# Fitting a nanobody to a polar helical surface

A helix that displays an exposed leucine among acids and amides poses a mixed chemical problem: a binder has to cover the hydrophobic side chain while compensating its polar neighbours for the water they lose. A nanobody (VHH) faced such a site on a four helix bundle protein from the Parcubacteria group.

Target sequence: MVKIETFKDLKVWQKSHHLVLIVYRLTRSFFSDERYSLVSQIRRAVVSIASNIVEGFNRRSIKDSLNFYNISRSSLEEVKYQLLVVHDLDYISELDYQNVVSQCDKVGKMLNAWSNSQRINFNS

Starting nanobody: QVQLQESGGGLVQAGGSLRLSCAASGNTSSINVMGWYRQAPGKEREFVAGIADDYTFYADSVKGRFTISRDNAKNTVYLQMNSLKPEDTAVYYCAASLPFVSHLYWGQGTQVTVSS

Modelled complex:
Amino acid sequence: MVKIETFKDLKVWQKSHHLVLIVYRLTRSFFSDERYSLVSQIRRAVVSIASNIVEGFNRRSIKDSLNFYNISRSSLEEVKYQLLVVHDLDYISELDYQNVVSQCDKVGKMLNAWSNSQRINFNS
Amino acid sequence: QVQLQESGGGLVQAGGSLRLSCAASGNTSSINVMGWYRQAPGKEREFVAGIADDYTFYADSVKGRFTISRDNAKNTVYLQMNSLKPEDTAVYYCAASLPFVSHLYWGQGTQVTVSS
Repeated sequence: MVKIETFKDLKVWQKSHHLVLIVYRLTRSFFSDERYSLVSQIRRAVVSIASNIVEGFNRRSIKDSLNFYNISRSSLEEVKYQLLVVHDLDYISELDYQNVVSQCDKVGKMLNAWSNSQRINFNS
Repeated sequence: QVQLQESGGGLVQAGGSLRLSCAASGNTSSINVMGWYRQAPGKEREFVAGIADDYTFYADSVKGRFTISRDNAKNTVYLQMNSLKPEDTAVYYCAASLPFVSHLYWGQGTQVTVSS
């Protein structure tokens, strides 16, 4: 049985980290100056999802932690929009788009569940 | 490189069922996601369903009627099509996405015809 001692034990972090790797691999085939700028923006945003989970996990105050989880959630929505742009510009296939958006949705659900569990523990 | 081979297409009456199969060979360990597209006469090829790891996802027009699944031991993906409608008539193509490749790999396609 694995106890939660580091951020690596958090399932929401594990899925967020996996999402980072997927987005990096997906955007690696982009080769134009226009695509390079969009790639840079998407990669920054997707890393922000995972890094803000790490930041929130390491805070002493639950209120501070919840604020970082809110920032993570905002970054996730930014990524979802940027993926829509990439898709509408035909830079990725529908198959790849649906896959990565489905994984974004799962991260979002896990992030909400984790945030809610921390709020409940704070109030108890 | 991967090769995709579809099977299971045919003629079926509306309300009926068919199960499509797509066997993958070649560099199958690198596949990110597999799925199905379809192309009706005079229309563009459109997404139907996909499967990656534990995740399945569907076009809105087939949700609740089609189920995609995978047999990892056989490198085979299945599309179970239930409650078929005439508008489901199309050539169905298996597709695979590999990392670092900007295009999909395609099978040859299998015809599905749903008569009213």

All structures and binding effects described here were computed, and none was measured. Each variant was made from the incumbent, the best design up to that point. Edited residues always belong to the binder, and numbering runs sequentially along each chain rather than following an antibody scheme.

## Leucine in place of Gly35, isoleucine in place of Phe100

This pair was predicted to be very harmful. Gly35 in CDR1 had grazed target Leu95, and Phe100 in CDR3 had rested against target Arg25 and Arg28. The variant could not be placed reliably. Leucine may have crowded the interface, but neither edit was tested alone.

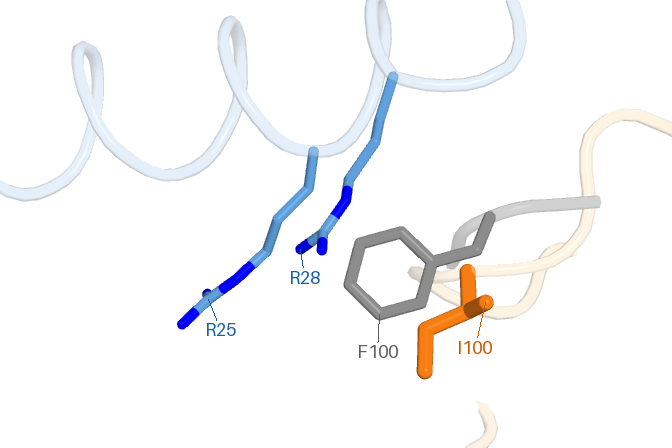
Isoleucine (orange) in place of Phe100 (gray), with target Arg25 and Arg28 (blue) and the variant overlaid on the earlier pose. Only one of the repeated predictions is pictured each time, with dashes for its possible hydrogen bonds; the discussion ignores those that don't recur across predictions.

## Glycine in place of Ser97, tyrosine in place of Phe100

Predicted affinity decreased with these CDR3 edits. Glycine gave up the hydrogen bond from Ser97 to target Asp96, while tyrosine kept the contact with target Arg25 but not Arg28. Either loss could have contributed.

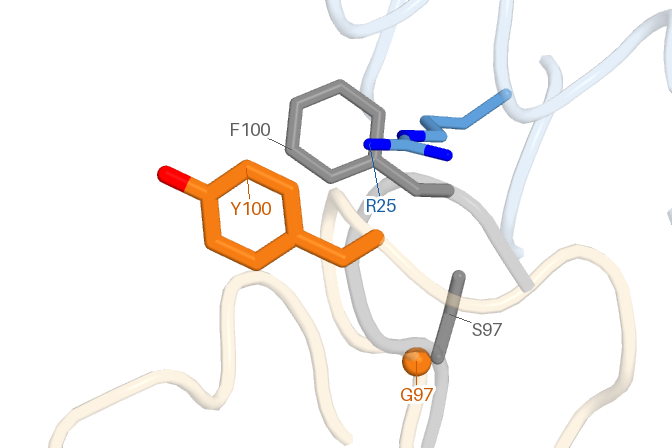
Glycine in place of Ser97 and tyrosine in place of Phe100, with target Arg25 and the old binder overlaid on the new pose.

## Threonine in place of Phe57, tyrosine in place of Leu104

The result was a large predicted loss. Phe57 in CDR2 had covered target Leu95, Gln98 and Asn99, and Leu104 in CDR3 had met target Ser93. No dependable complex emerged to show what either replacement did.

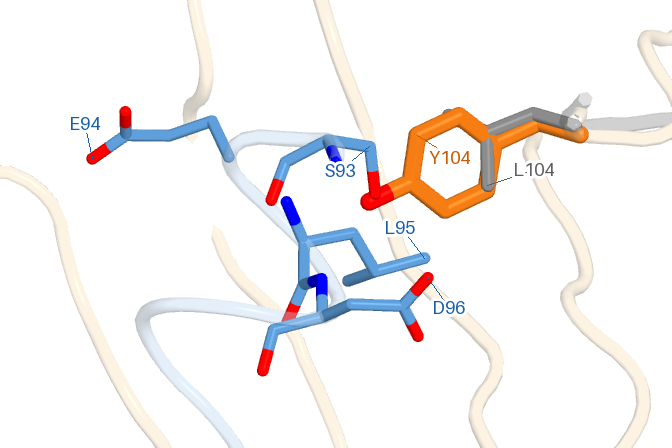
Tyrosine in place of Leu104, overlaid on the earlier pose beside target Ser93 through Asp96.

## Serine in place of Phe57, asparagine in place of Phe100

This variant was expected to be a stronger binder and became the incumbent. Of the two rings' contacts, serine kept only target Gln98 and asparagine only target Arg28. The thinner contacts did not explain the gain.

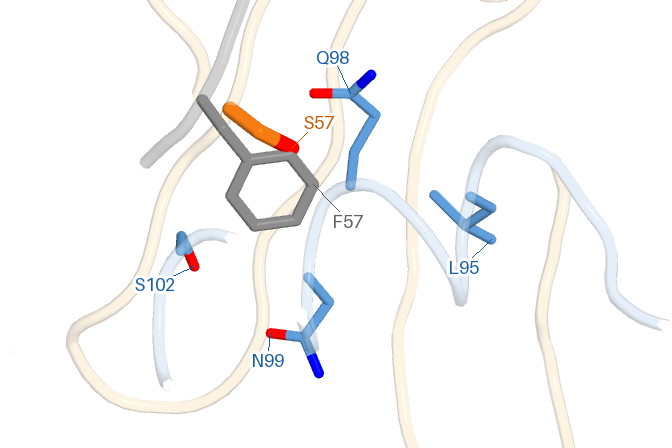
Serine in place of Phe57, with target Leu95, Gln98, Asn99 and Ser102.

## Methionine in place of Val33, histidine in place of Ser57

Predicted affinity was much lower. Val33 in CDR1 had sat against target Leu95 and Asn99, and Ser57 against target Gln98. Both replacements were larger and may have disturbed that fit, although the variant had no trustworthy pose to inspect.

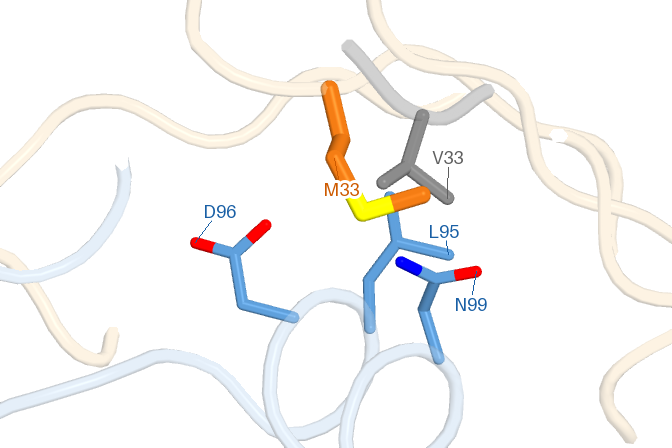
Methionine in place of Val33, with target Leu95, Asp96 and Asn99.

## Arginine in place of Tyr55, threonine in place of Ser97

Together these edits brought a large predicted loss. Tyr55 in CDR2 had lain along target Ser102, Gln103 and Lys106, whereas arginine formed a salt bridge with target Asp105. Threonine traded the hydrogen bond to target Asp96 for contact with Leu95 and Asn99. The nanobody shifted, gaining hydrogen bonds to target Asn99, but the new polar pairings apparently did not repay what was lost.

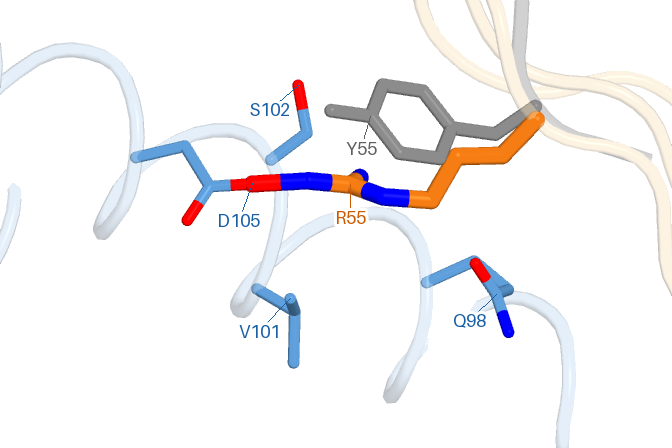
Arginine in place of Tyr55, with target Gln98, Val101, Ser102 and Asp105 and the old binder overlaid on the new pose.

## Valine in place of Asp53, tryptophan in place of Tyr55

These CDR2 edits were predicted to be harmful. Valine leaned on target His18, which aspartate had only brushed, and its backbone bonded to target Gln103. Tryptophan covered target Gln98, Asn99 and Ser102, hydrogen bonding to the serine. However, the pose moved and binder framework residue Tyr37 lost its bond to the target Leu95 backbone, possibly outweighing the additions.

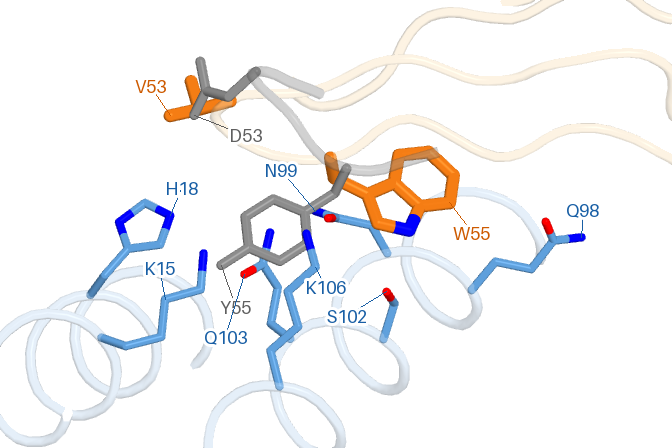
Valine in place of Asp53 and tryptophan in place of Tyr55, with target residues including His18, Gln98, Asn99, Ser102 and Gln103.

## Phenylalanine in place of Leu104

Predicted affinity decreased sharply with this single edit. Leucine had contacted target Ser93 and Leu95, and phenylalanine left no credible binding arrangement. Along with the earlier tyrosine variant, this suggested that an aromatic ring fitted poorly here.

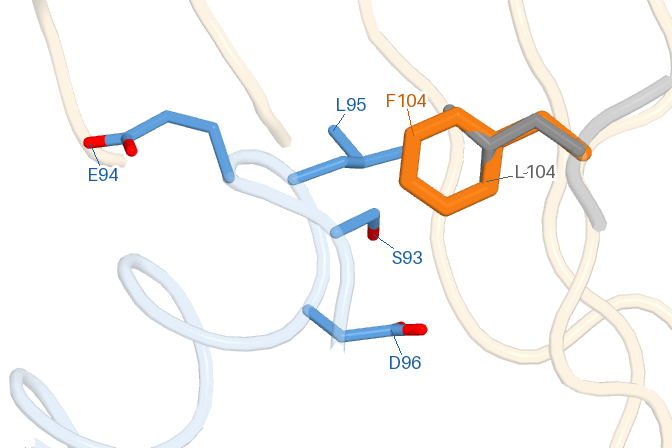
Phenylalanine in place of Leu104, overlaid on the earlier pose beside target Ser93 through Asp96.

## Serine in place of Asn100

The edit was predicted to be harmless but no improvement, and it was not kept. Asparagine had rested on target Arg28, while serine only skimmed target Arg25, Arg28 and Ser29. Asparagine's contact therefore seemed to contribute little.

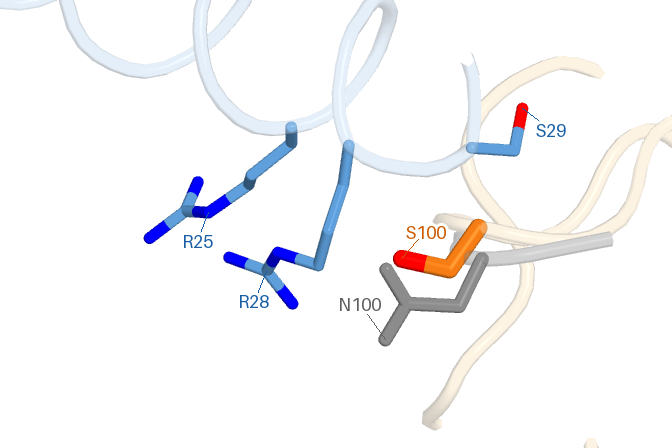
Serine in place of Asn100, with target Arg25, Arg28 and Ser29.

## Asparagine in place of Leu104

Predicted affinity increased, and the edit was carried forward. Asparagine retained leucine's contact with target Leu95 and added hydrogen bonds to target Ser93 and the Leu95 backbone. A helix's first turn has unpaired backbone NH groups, which probably made a small acceptor suitable here. The pose also shifted: binder Asn32 bonded to target Asp96, and binder Tyr37 to target Glu94.

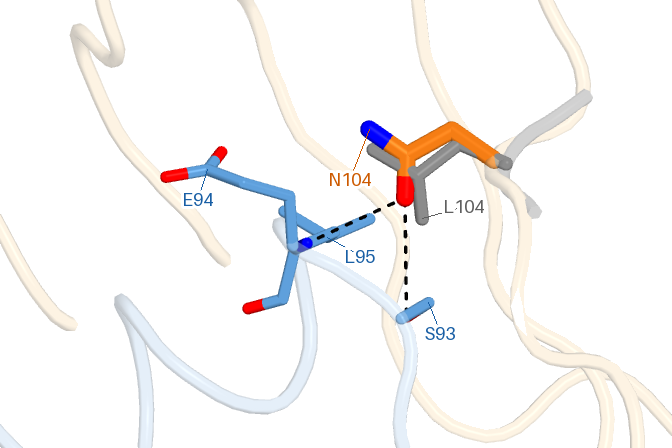
Asparagine in place of Leu104, with target Ser93, Glu94 and Leu95 and the old binder overlaid on the new pose.

## Asparagine in place of Ser102

This CDR3 edit left predicted affinity about the same, so the incumbent stayed. Serine had touched target Asp90. Asparagine also bonded to that residue's backbone and reached target Ile92, but binder Asn104 lost its bond to target Ser93, perhaps cancelling the benefit.

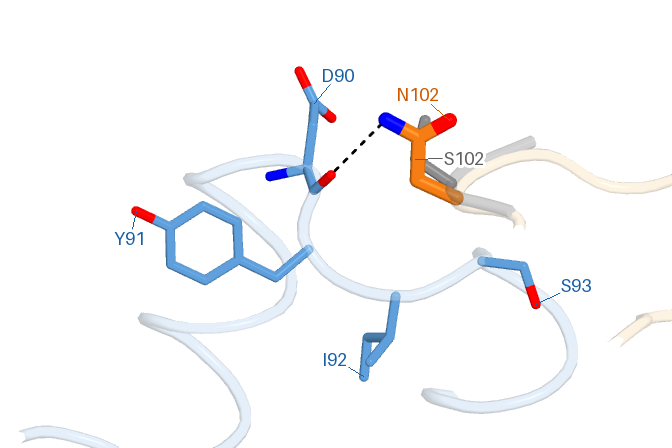
Asparagine in place of binder Ser102, with target Asp90 through Ser93.

## Phenylalanine in place of both Tyr55 and Ser57

The pair was predicted to be helpful, and both edits entered the incumbent. Beforehand, Tyr55 had contacted target His18, Ile22, Asn99 and Gln103, and Ser57 had hydrogen bonded to the latter two. Now Phe55 lay on target Ser102, Gln103 and Lys106, and the restored Phe57 on target Gln98, Asn99 and Ser102.

Two rings covering successive helical turns may have compensated for the lost polar contacts, including those from binder Asp54 to target His18 and Arg25. Neither edit could be credited separately.

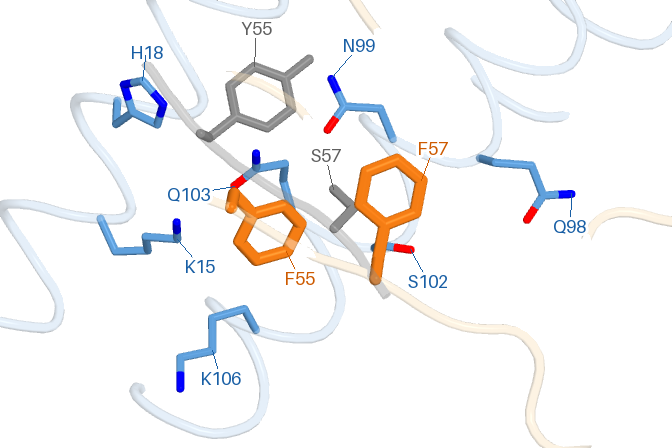
Phenylalanine in place of Tyr55 and Ser57, with target residues including Gln98, Asn99, Ser102, Gln103 and Lys106.

## Serine in place of Ala52, leucine in place of Phe57

This variant was expected to be a far weaker binder. Ala52 in CDR2 had just reached target Asn99, which Phe57 also covered. With no reliable pose, crowding by the new hydroxyl and loss of the flat ring both remained possible causes.

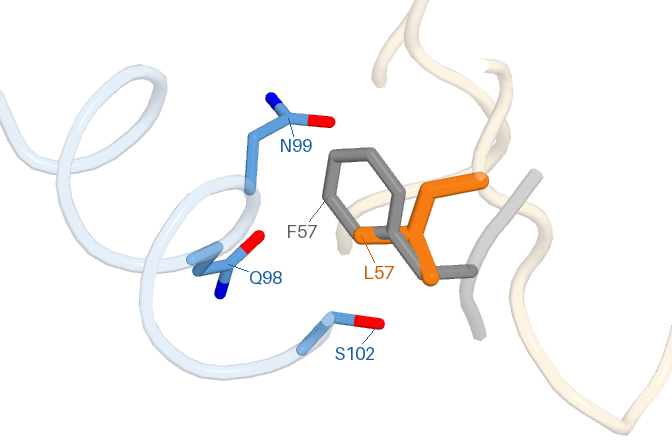
Leucine in place of Phe57, with target Gln98, Asn99 and Ser102.

## Isoleucine in place of Pro99

Predicted affinity was essentially unchanged, and the edit was dropped. The CDR3 proline had no consistent target partner and isoleucine only grazed target Arg25, as might be expected at the interface's rim.

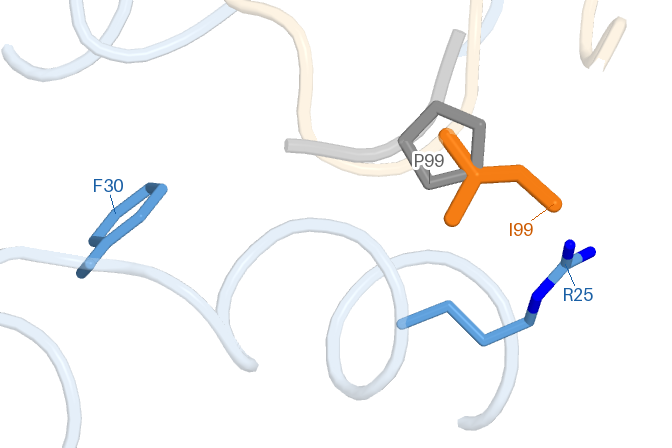
Isoleucine in place of Pro99, with target Arg25 and Phe30.

## Isoleucine in place of Asn100, alanine in place of His103

A large predicted loss followed. Asn100 had by now no lasting contact, and isoleucine scarcely reached target Arg28; alanine lost histidine's faint contact with target Ser93. Yet the pose shifted, breaking the bonds from binder Asn32 and Tyr37 to target Asp96 and Glu94. The edits may have acted indirectly, through the shape of CDR3.

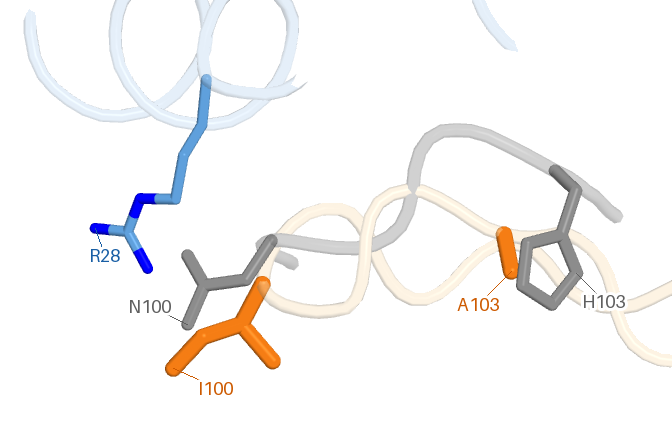
Isoleucine in place of Asn100 and alanine in place of His103, with target Arg28 and the old binder overlaid on the new pose.

## Alanine in place of Ser102, aspartate in place of Asn104

These edits were predicted to be neutral and were not retained. Alanine loosened serine's contact with target Ile92. Aspartate kept asparagine's bond to the target Leu95 backbone and added bonds to target Ser93 and the Glu94 backbone, while binder Tyr37 lost its bond to Glu94. The changes may have balanced out.

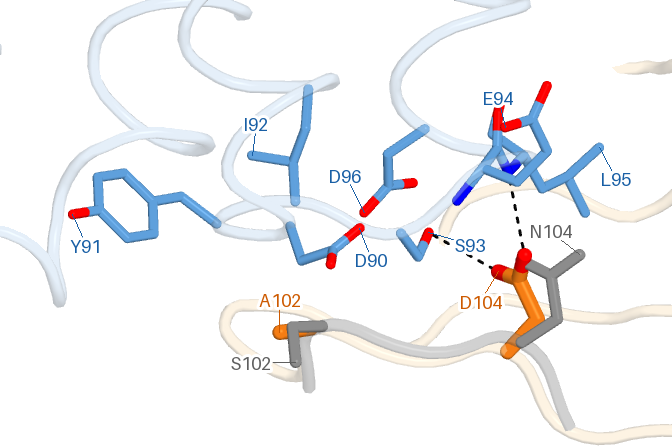
Alanine in place of binder Ser102 and aspartate in place of Asn104, with target Asp90 through Asp96.

## Isoleucine in place of Phe57, serine in place of Val101

Predicted affinity was lower. Isoleucine held on to target Asn99 and Ser102 but lost the ring's contact with Gln98. In CDR3, serine, like valine, only brushed target Ser93. The contacts pointed toward position 57, though the pair did not isolate it.

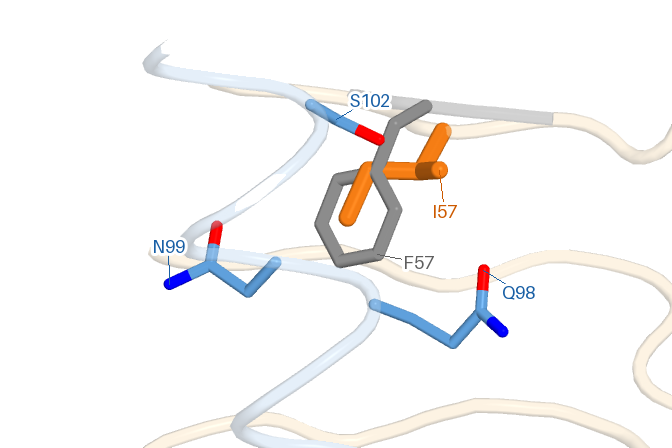
Isoleucine in place of Phe57, with target Gln98, Asn99 and Ser102.

## The resulting design and what the predictions favored

The best design carried phenylalanine in place of Tyr55 and asparagine in place of both Phe100 and Leu104, with Phe57 restored. Its predicted affinity was far higher than that of the starting nanobody, and its interface was modelled with confidence.

Final sequence: QVQLQESGGGLVQAGGSLRLSCAASGNTSSINVMGWYRQAPGKEREFVAGIADDFTFYADSVKGRFTISRDNAKNTVYLQMNSLKPEDTAVYYCAASLPNVSHNYWGQGTQVTVSS

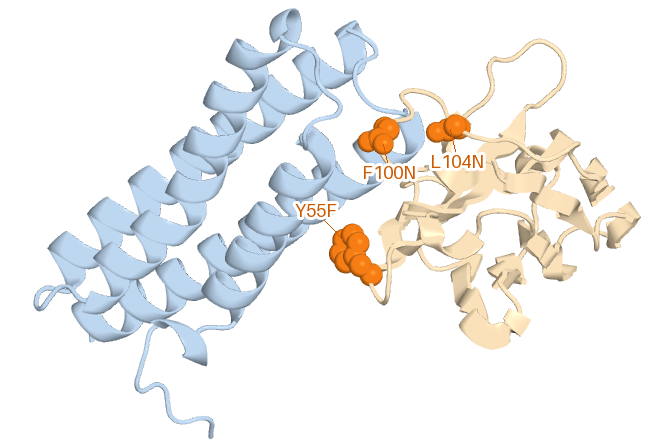
The final complex, with the target pale blue, the binder pale orange and side chains that differ from the start as orange spheres.

The predictions favored a hydrophobic cover over target Leu95, supplied by binder Val33 and framework residues Tyr37 and Phe47. Hydrogen bond donors surrounded it, with binder Asn32 and Ser97 engaging target Asp96, and Tyr37 engaging target Glu94 and the Leu95 backbone. The clearest single preference was for a small polar side chain at binder position 104, facing the start of the target helix: asparagine helped, and aspartate was tolerated in a paired edit. Farther along that helix, phenylalanines at binder positions 55 and 57 were favored together, although serine at 57 had been part of an earlier gain.

The predictions argued against an aromatic ring at binder position 104. Less certainly, because the edits came in pairs, they disfavored extra bulk at 33 or 35, arginine or tryptophan at 55, branched aliphatic residues at 57, and replacing Ser97. The edits tried at binder positions 99 and 102 made little difference, and new contacts offered no predicted benefit in variants that gave up hydrogen bonds to target Ser93 through Asp96.